Designing a minibinder against a Lachnospiraceae PIN domain protein

The target is a predicted nucleic acid-binding protein from Lachnospiraceae that contains a PIN domain.

Target sequence, possibly one domain of the protein: MTGSKIYFDTAIFIYALELKLKAARDLFLSAMQEGTIGTSTITIMEYTTGCYKNGTKEDIDRFHKFLNDLIFEIKVIDTQTAEEAARIRAQYPYFKQMDSLQIASAKVAGADIFYTNDKQLLQYRDDNMKVLKLDTDIF

Starting minibinder sequence: SEEETLRRLREIAGRLMAVRAAVDRGEVTPEIVAEFLDLKRQLIEILEGRDWDDTESPAAKLLSKLLRFVKALEKEIIRQEAAQ

A model of the two together, with the target as the first chain:
Amino acid sequence: MTGSKIYFDTAIFIYALELKLKAARDLFLSAMQEGTIGTSTITIMEYTTGCYKNGTKEDIDRFHKFLNDLIFEIKVIDTQTAEEAARIRAQYPYFKQMDSLQIASAKVAGADIFYTNDKQLLQYRDDNMKVLKLDTDIF
Amino acid sequence: SEEETLRRLREIAGRLMAVRAAVDRGEVTPEIVAEFLDLKRQLIEILEGRDWDDTESPAAKLLSKLLRFVKALEKEIIRQEAAQ
Repeated sequence: MTGSKIYFDTAIFIYALELKLKAARDLFLSAMQEGTIGTSTITIMEYTTGCYKNGTKEDIDRFHKFLNDLIFEIKVIDTQTAEEAARIRAQYPYFKQMDSLQIASAKVAGADIFYTNDKQLLQYRDDNMKVLKLDTDIF
Repeated sequence: SEEETLRRLREIAGRLMAVRAAVDRGEVTPEIVAEFLDLKRQLIEILEGRDWDDTESPAAKLLSKLLRFVKALEKEIIRQEAAQ
């Protein structure tokens, strides 16, 4: 039995938790069945920034509990990840800094798949990691 | 209902304990792996049917505990399969 590793950018969490989209929740559930699910500390920063601006302390507490309860692997941005993000930005100079760190985090963590709905990031090519879009057209 | 969910979770817990006992004995057979994967699927099915904002009810807490148990057991099954 071999488990896959699947990483998600911030938008997927917003779709699942704030917008409560069935497609995003189903994606997390199927990924949990396949193996390890994860994200980077960039996601924590971006999601909780939204909570501080437009939400409550309770929203932040629920987000952290969600990450813990579904046992998300959380990739810290270390030196190796920062250097990988630099290589990615050199190859794709139009990527934003935070986006490059998100992809680099997934790559350094050994993810097989990185999910994003960002049009630019879907152009990223890596022999060992697929970048896939969440299909939100379910109506 | 909460009571029905708790009964189902307790049944799954008992079956997971039996799987762990077999894994602890080094008995990672195709049958044990299939049972493990079915129990994991059942926990995920329960999670699918729940309100994800409910983190504090007894069923939510037990589900979280069993998902963690499954993660640890899965890691051990993979480790033993790689050693074969």

All structures here, and all verdicts on whether a mutation strengthens, weakens or preserves binding, are computed rather than measured.

The binder's Lys40, in helix 2, hydrogen-bonds to the backbone of target Met32 and Gln33, while its loop residue Glu56 grazes target Lys65. Does K40L+E56R help or hurt?

It is predicted to hurt badly, and no reliable bound pose emerges. Leucine cannot make lysine's side-chain hydrogen bonds, but the charge reversal at position 56 could also be responsible. The starting design remains the parent sequence, on which the next variant is built.

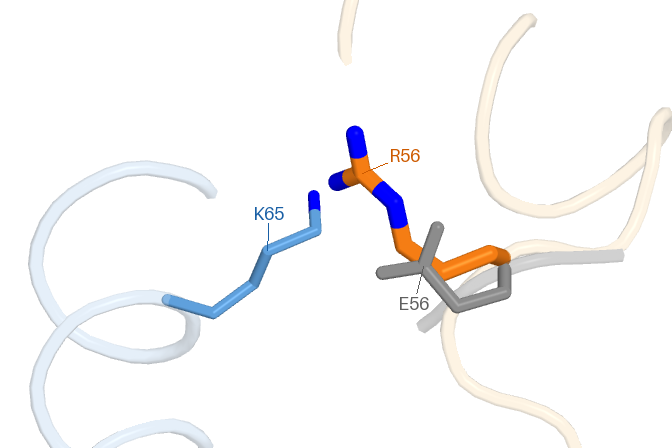
E56R near target Lys65, overlaid on the parent's pose, with the old side chain gray, the new one orange and the target blue. Throughout, dashed lines are the polar contacts of just the one model drawn; the text counts only contacts that most of the models share.

The binder's Glu81, in helix 3, rests against target Met1 and hydrogen-bonds to its backbone. How should E81F rank against the parent sequence?

Far below it in predicted binding, with no trustworthy placement on the target. The bulky phenylalanine ring may fit poorly beside Met1.

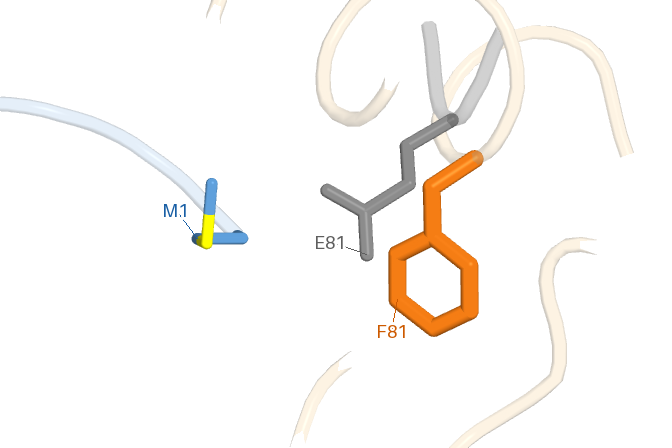
E81F beside target Met1, overlaid on the parent's pose.

Thr55, in the binder's loop, lies against target Lys65. Does T55S improve binding, or is it a liability?

It is a serious predicted liability, and the modelled complex becomes uncertain. Serine keeps the hydroxyl but lacks threonine's methyl group, which may support the contact or the loop's shape.

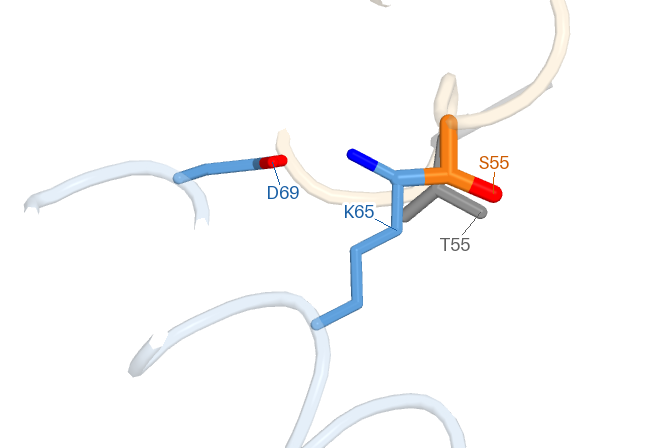
T55S with target Lys65 and Asp69.

The binder's Lys71, in helix 3, hydrogen-bonds to target Thr36 and touches target Ile71. Does K71R help or hurt?

It helps predicted binding and is carried forward. Arginine lies against target Asn68 and Phe72 and hydrogen-bonds to the backbone of target Ile71. Other contacts shift too, with binder Lys40 exchanging the backbone of target Gln33 for that of Gly35, so the gain may reflect a broader resettling of the interface.

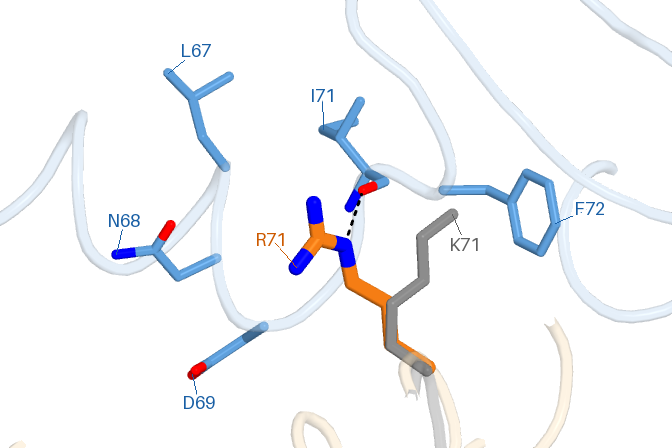
K71R with target Asn68, Ile71 and Phe72, the earlier binder overlaid on the variant's pose.

The binder's loop residue Asp53 forms salt bridges with target Lys20 and Arg62. Where should D53E rank relative to the parent sequence?

Its computed binding ranks far lower. Glutamate keeps the bridge to Lys20 but loses Arg62, and the contact shifts elsewhere that accompanied K71R are reversed. The charge is unchanged, so the longer side chain probably misplaces the carboxylate.

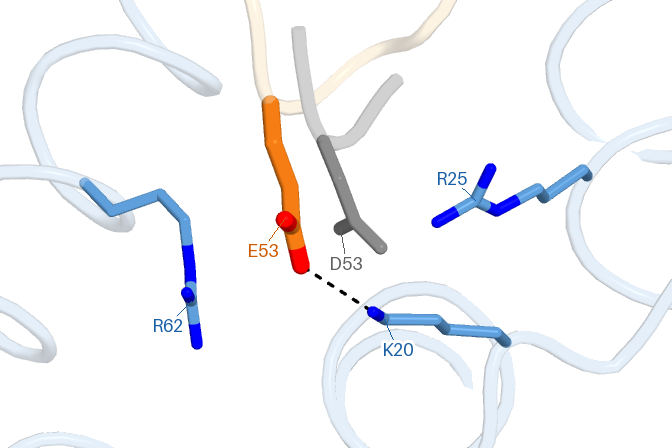
D53E with target Lys20, Arg25 and Arg62.

D53S puts a small, neutral side chain in place of the same bridging aspartate. Is that an improvement or a liability?

A large liability in the prediction, which finds no dependable pose. Serine cannot form salt bridges. Together with the glutamate result, this suggests that the site needs both aspartate's charge and its length.

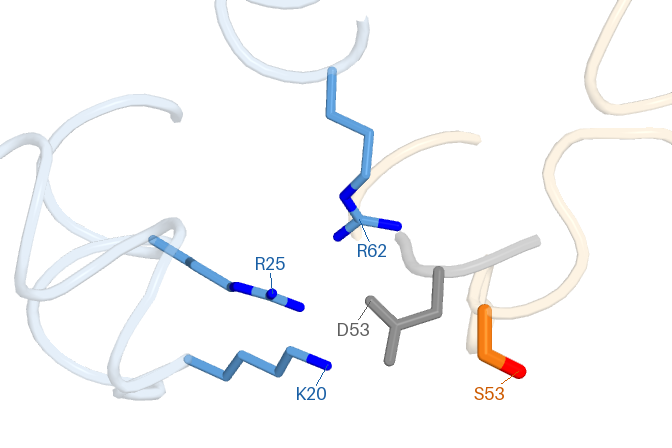
D53S with target Lys20, Arg25 and Arg62, overlaid on the parent's pose.

The binder's Glu45, in helix 2, only brushes target Gln33, while its Arg71 contacts target Asn68, Ile71 and Phe72. Does E45M+R71K help or hurt?

It is predicted to help, and both mutations enter the parent sequence. The restored Lys71 now hydrogen-bonds to the backbone of target Leu67, Asn68 and Ile71 and leans on target Phe72. An amino group suits such a site, since the end of a helix exposes backbone carbonyls. Met45 makes no lasting target contact. It is now the only difference from the starting design, which hints at an indirect contribution, but its contacts do not explain how.

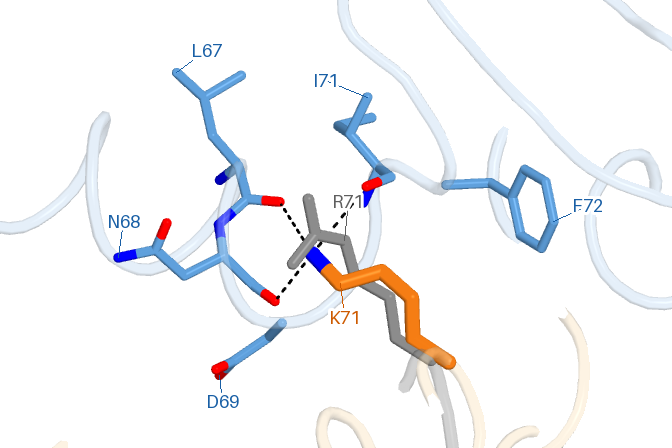
R71K with target Leu67, Asn68, Ile71 and Phe72.

The binder's Ile44, in helix 2, nestles against target Leu29, Met32 and Gln33. How should I44V rank against the parent sequence?

Far below it in modelled binding. Valine, one carbon smaller, reaches only Leu29. This largely nonpolar patch seems to need isoleucine's extra reach.

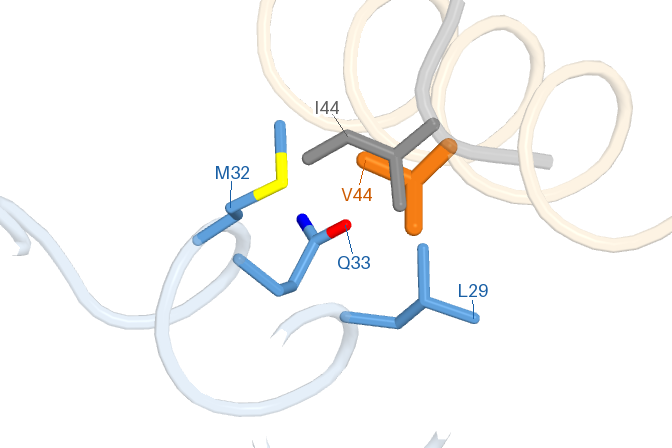
I44V with target Leu29, Met32 and Gln33.

The binder's Leu67, in helix 3, sits against target Asp69 and Leu70. Does L67Q improve binding, or is it a liability?

It is a major predicted liability, leaving the binder's position unresolved. Glutamine's polar amide is probably a poor substitute for a hydrocarbon surface next to the target's leucine.

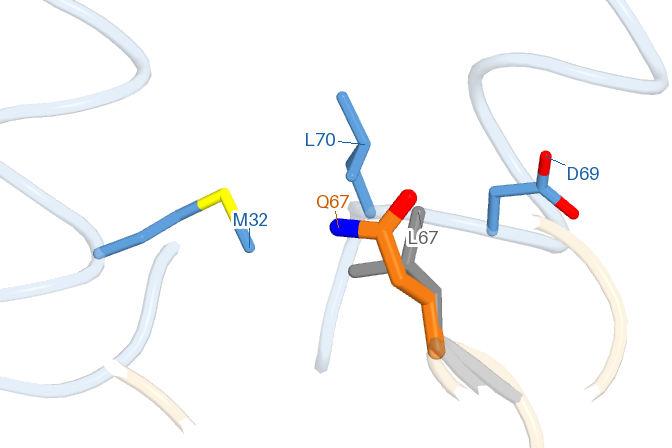
L67Q with target Met32, Asp69 and Leu70, overlaid on the parent's pose.

The binder's Val70, also in helix 3, has no consistent contact with the target. Does V70R help or hurt?

It helps, according to the prediction, and joins the parent sequence. Arginine hydrogen-bonds to the backbone of target Asp69. Its length and polar tip likely let it engage a group that valine cannot.

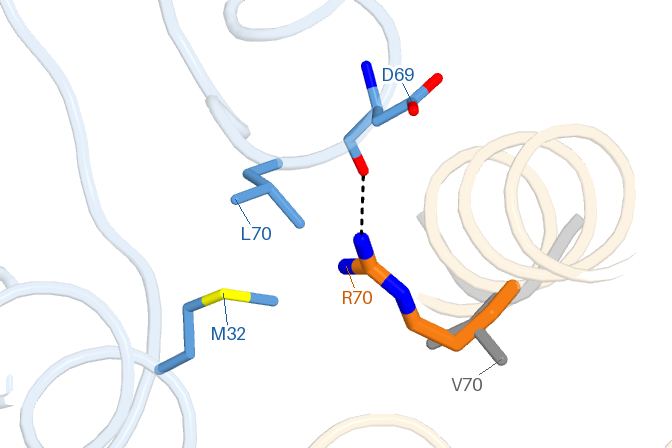
V70R with target Met32, Asp69 and Leu70.

The binder's Arg70 and Glu81 hydrogen-bond to the target backbone at Asp69 and Met1, respectively. Where should R70N+E81W rank?

Far beneath the parent sequence in predicted binding, without a convincing pose. Asparagine may be too short or tryptophan too bulky, and this variant alone cannot separate the two effects.

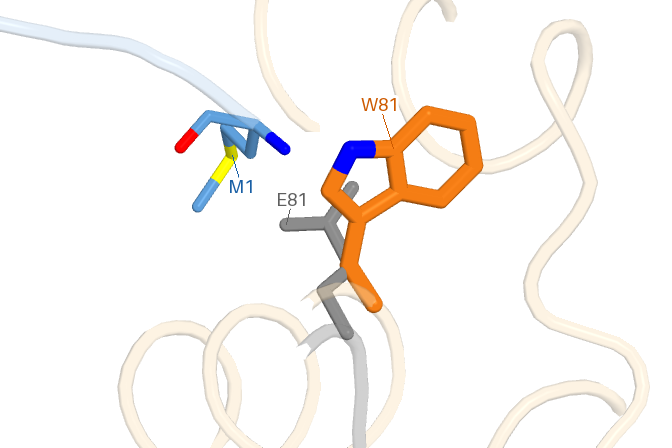
E81W beside target Met1, overlaid on the parent's pose.

L67K places a positive charge where the binder's leucine meets target Asp69 and Leu70. Is it an improvement or a liability?

It is computed to be a severe liability, and no clear binding arrangement remains. Any attraction to Asp69 apparently fails to make up for the loss of leucine's nonpolar packing.

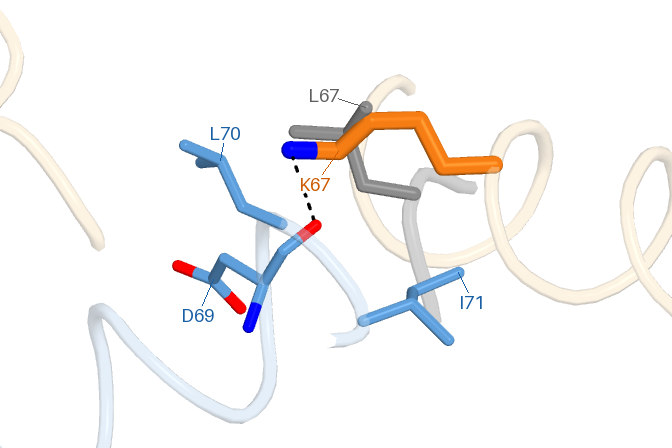
L67K with target Asp69, Leu70 and Ile71.

E81D shortens the binder's acidic side chain that touches target Met1 and bonds to its backbone. Does it help or hurt?

Neither: predicted binding is about the same, and the parent sequence keeps Glu81. Aspartate preserves both interactions, suggesting that length is less critical here than at binder position 53.

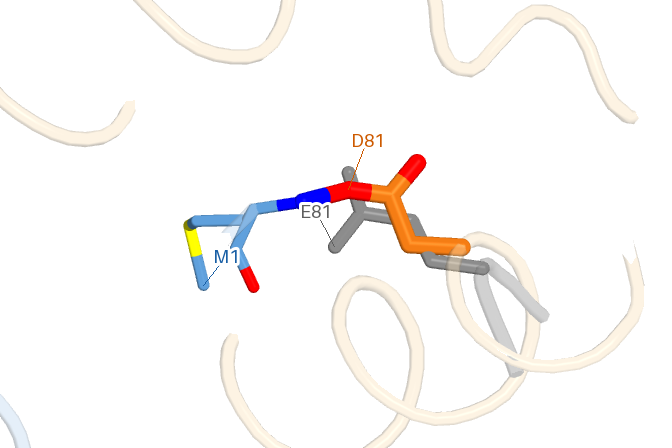
E81D beside target Met1.

L67R replaces the binder's leucine next to target Asp69 and Leu70 with a long, charged side chain. How should it rank against the parent sequence?

Far below it in expected binding, with no credible pose. Glutamine, lysine and arginine all fare poorly here, which points to a need for hydrophobic character.

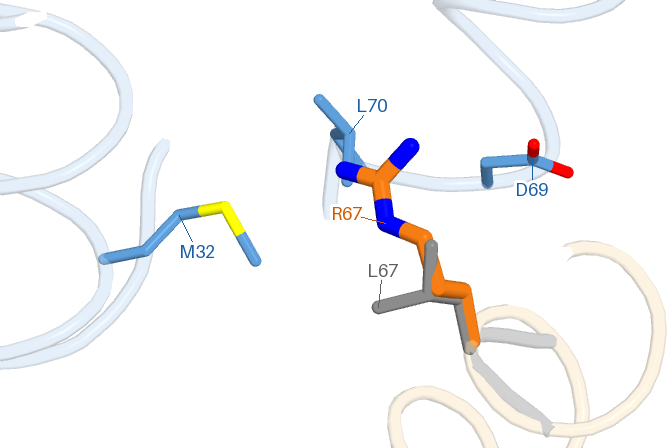
L67R with target Met32, Asp69 and Leu70, overlaid on the parent's pose.

E81W on its own swaps the binder's glutamate at target Met1 for tryptophan, leaving binder Arg70 in place. Does it improve binding, or is it a liability?

It is a large predicted liability, and the pose is again unreliable. As with phenylalanine, aromatic bulk is a plausible cause. Tryptophan could thus account for the R70N+E81W result, although the effect of R70N alone remains unknown.

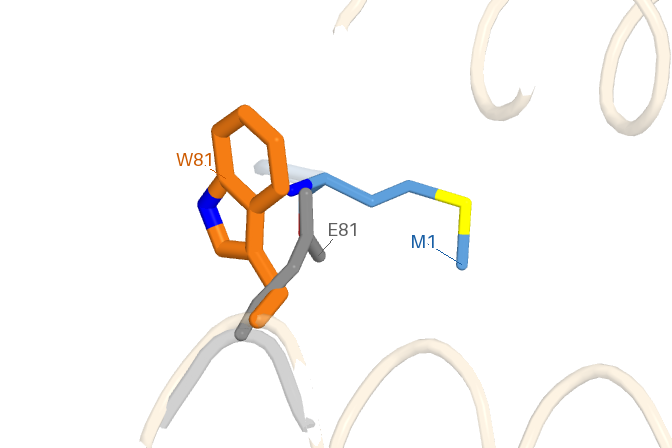
E81W with target Met1, overlaid on the parent's pose.

E81K reverses the charge of that same binder residue beside target Met1. Does it help or hurt?

Neither, by the prediction, so Glu81 stays. Lysine only skims Met1 and makes no hydrogen bond to it. The negative charge and the bond therefore look dispensable, which strengthens the idea that the aromatic variants suffer from the rings themselves.

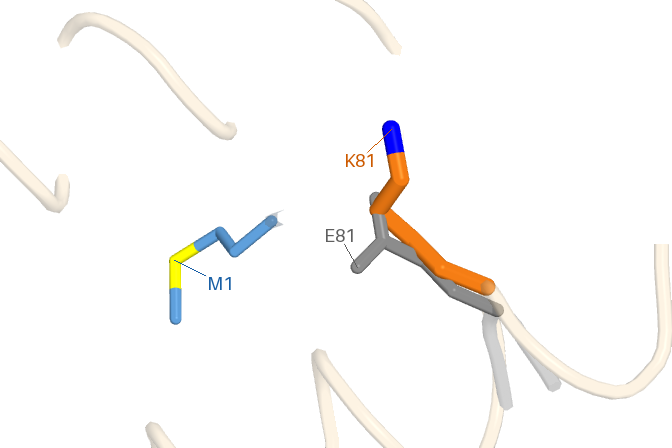
E81K beside target Met1.

In helix 3, the binder's Arg68 touches target Asn68 and forms a salt bridge with target Asp69, while its Glu74 lies against target Met1 and Phe72. Where should R68A+E74R rank?

Far below the parent sequence in computed binding, with no well-defined complex. Alanine cannot keep the salt bridge, and arginine changes both size and charge at position 74. Either or both could be to blame.

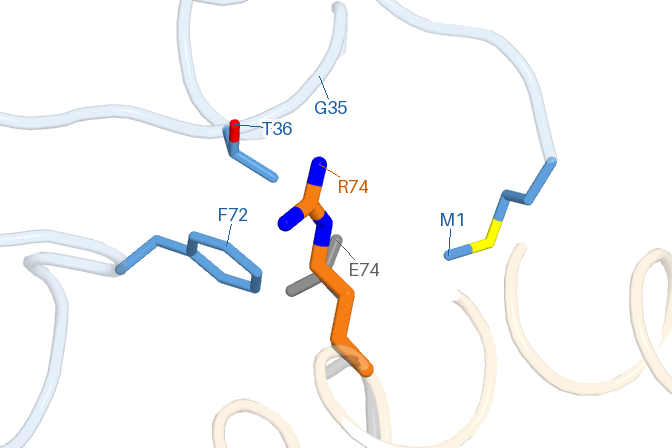
E74R with target Met1, Gly35, Thr36 and Phe72, overlaid on the parent's pose.

The binder's Ile78, in helix 3, contacts target Met1 and Phe72. Does I78F improve binding, or is it a liability?

Neither: it is predicted to be about neutral and is not carried forward. Phenylalanine keeps both contacts and also reaches target Thr36. There seems to be room for a ring here, though the added contact brings no clear gain.

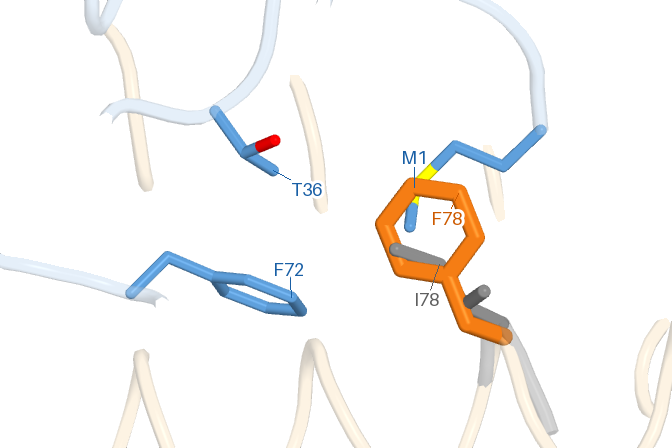
I78F with target Met1, Thr36 and Phe72.

The best design overall is the starting sequence with E45M+V70R, position 71 having returned to lysine. Its predicted binding ranks far above the start, and its interface is modelled with confidence.

Final sequence: SEEETLRRLREIAGRLMAVRAAVDRGEVTPEIVAEFLDLKRQLIMILEGRDWDDTESPAAKLLSKLLRFRKALEKEIIRQEAAQ

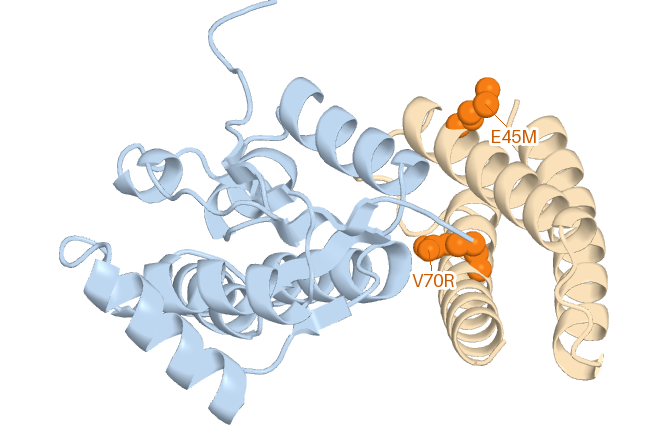
The whole final complex, with the target pale blue, the binder pale orange and the side chains from E45M+V70R as orange spheres.

The predictions favor a binder that covers the target's Leu29, Met32 and Leu70 with well-fitted hydrophobic side chains, notably binder Ile44 and Leu67. In the binder's loop, they favor aspartate at 53, bridging target Lys20 and Arg62, and threonine at 55. Long, basic side chains at binder positions 70 and 71 suit the target backbone from Leu67 to Ile71. The binder's Lys40 and Arg68 add polar contacts, though each is tested only alongside another mutation, and its Met45 belongs to the best design without a steady contact.

Near target Met1, the predictions allow more freedom: isoleucine or phenylalanine at binder position 78, and glutamate, aspartate or lysine at 81. They disfavor aromatic rings at 81, polar or positively charged residues at 67, and even the seemingly mild mutations I44V, D53E and T55S.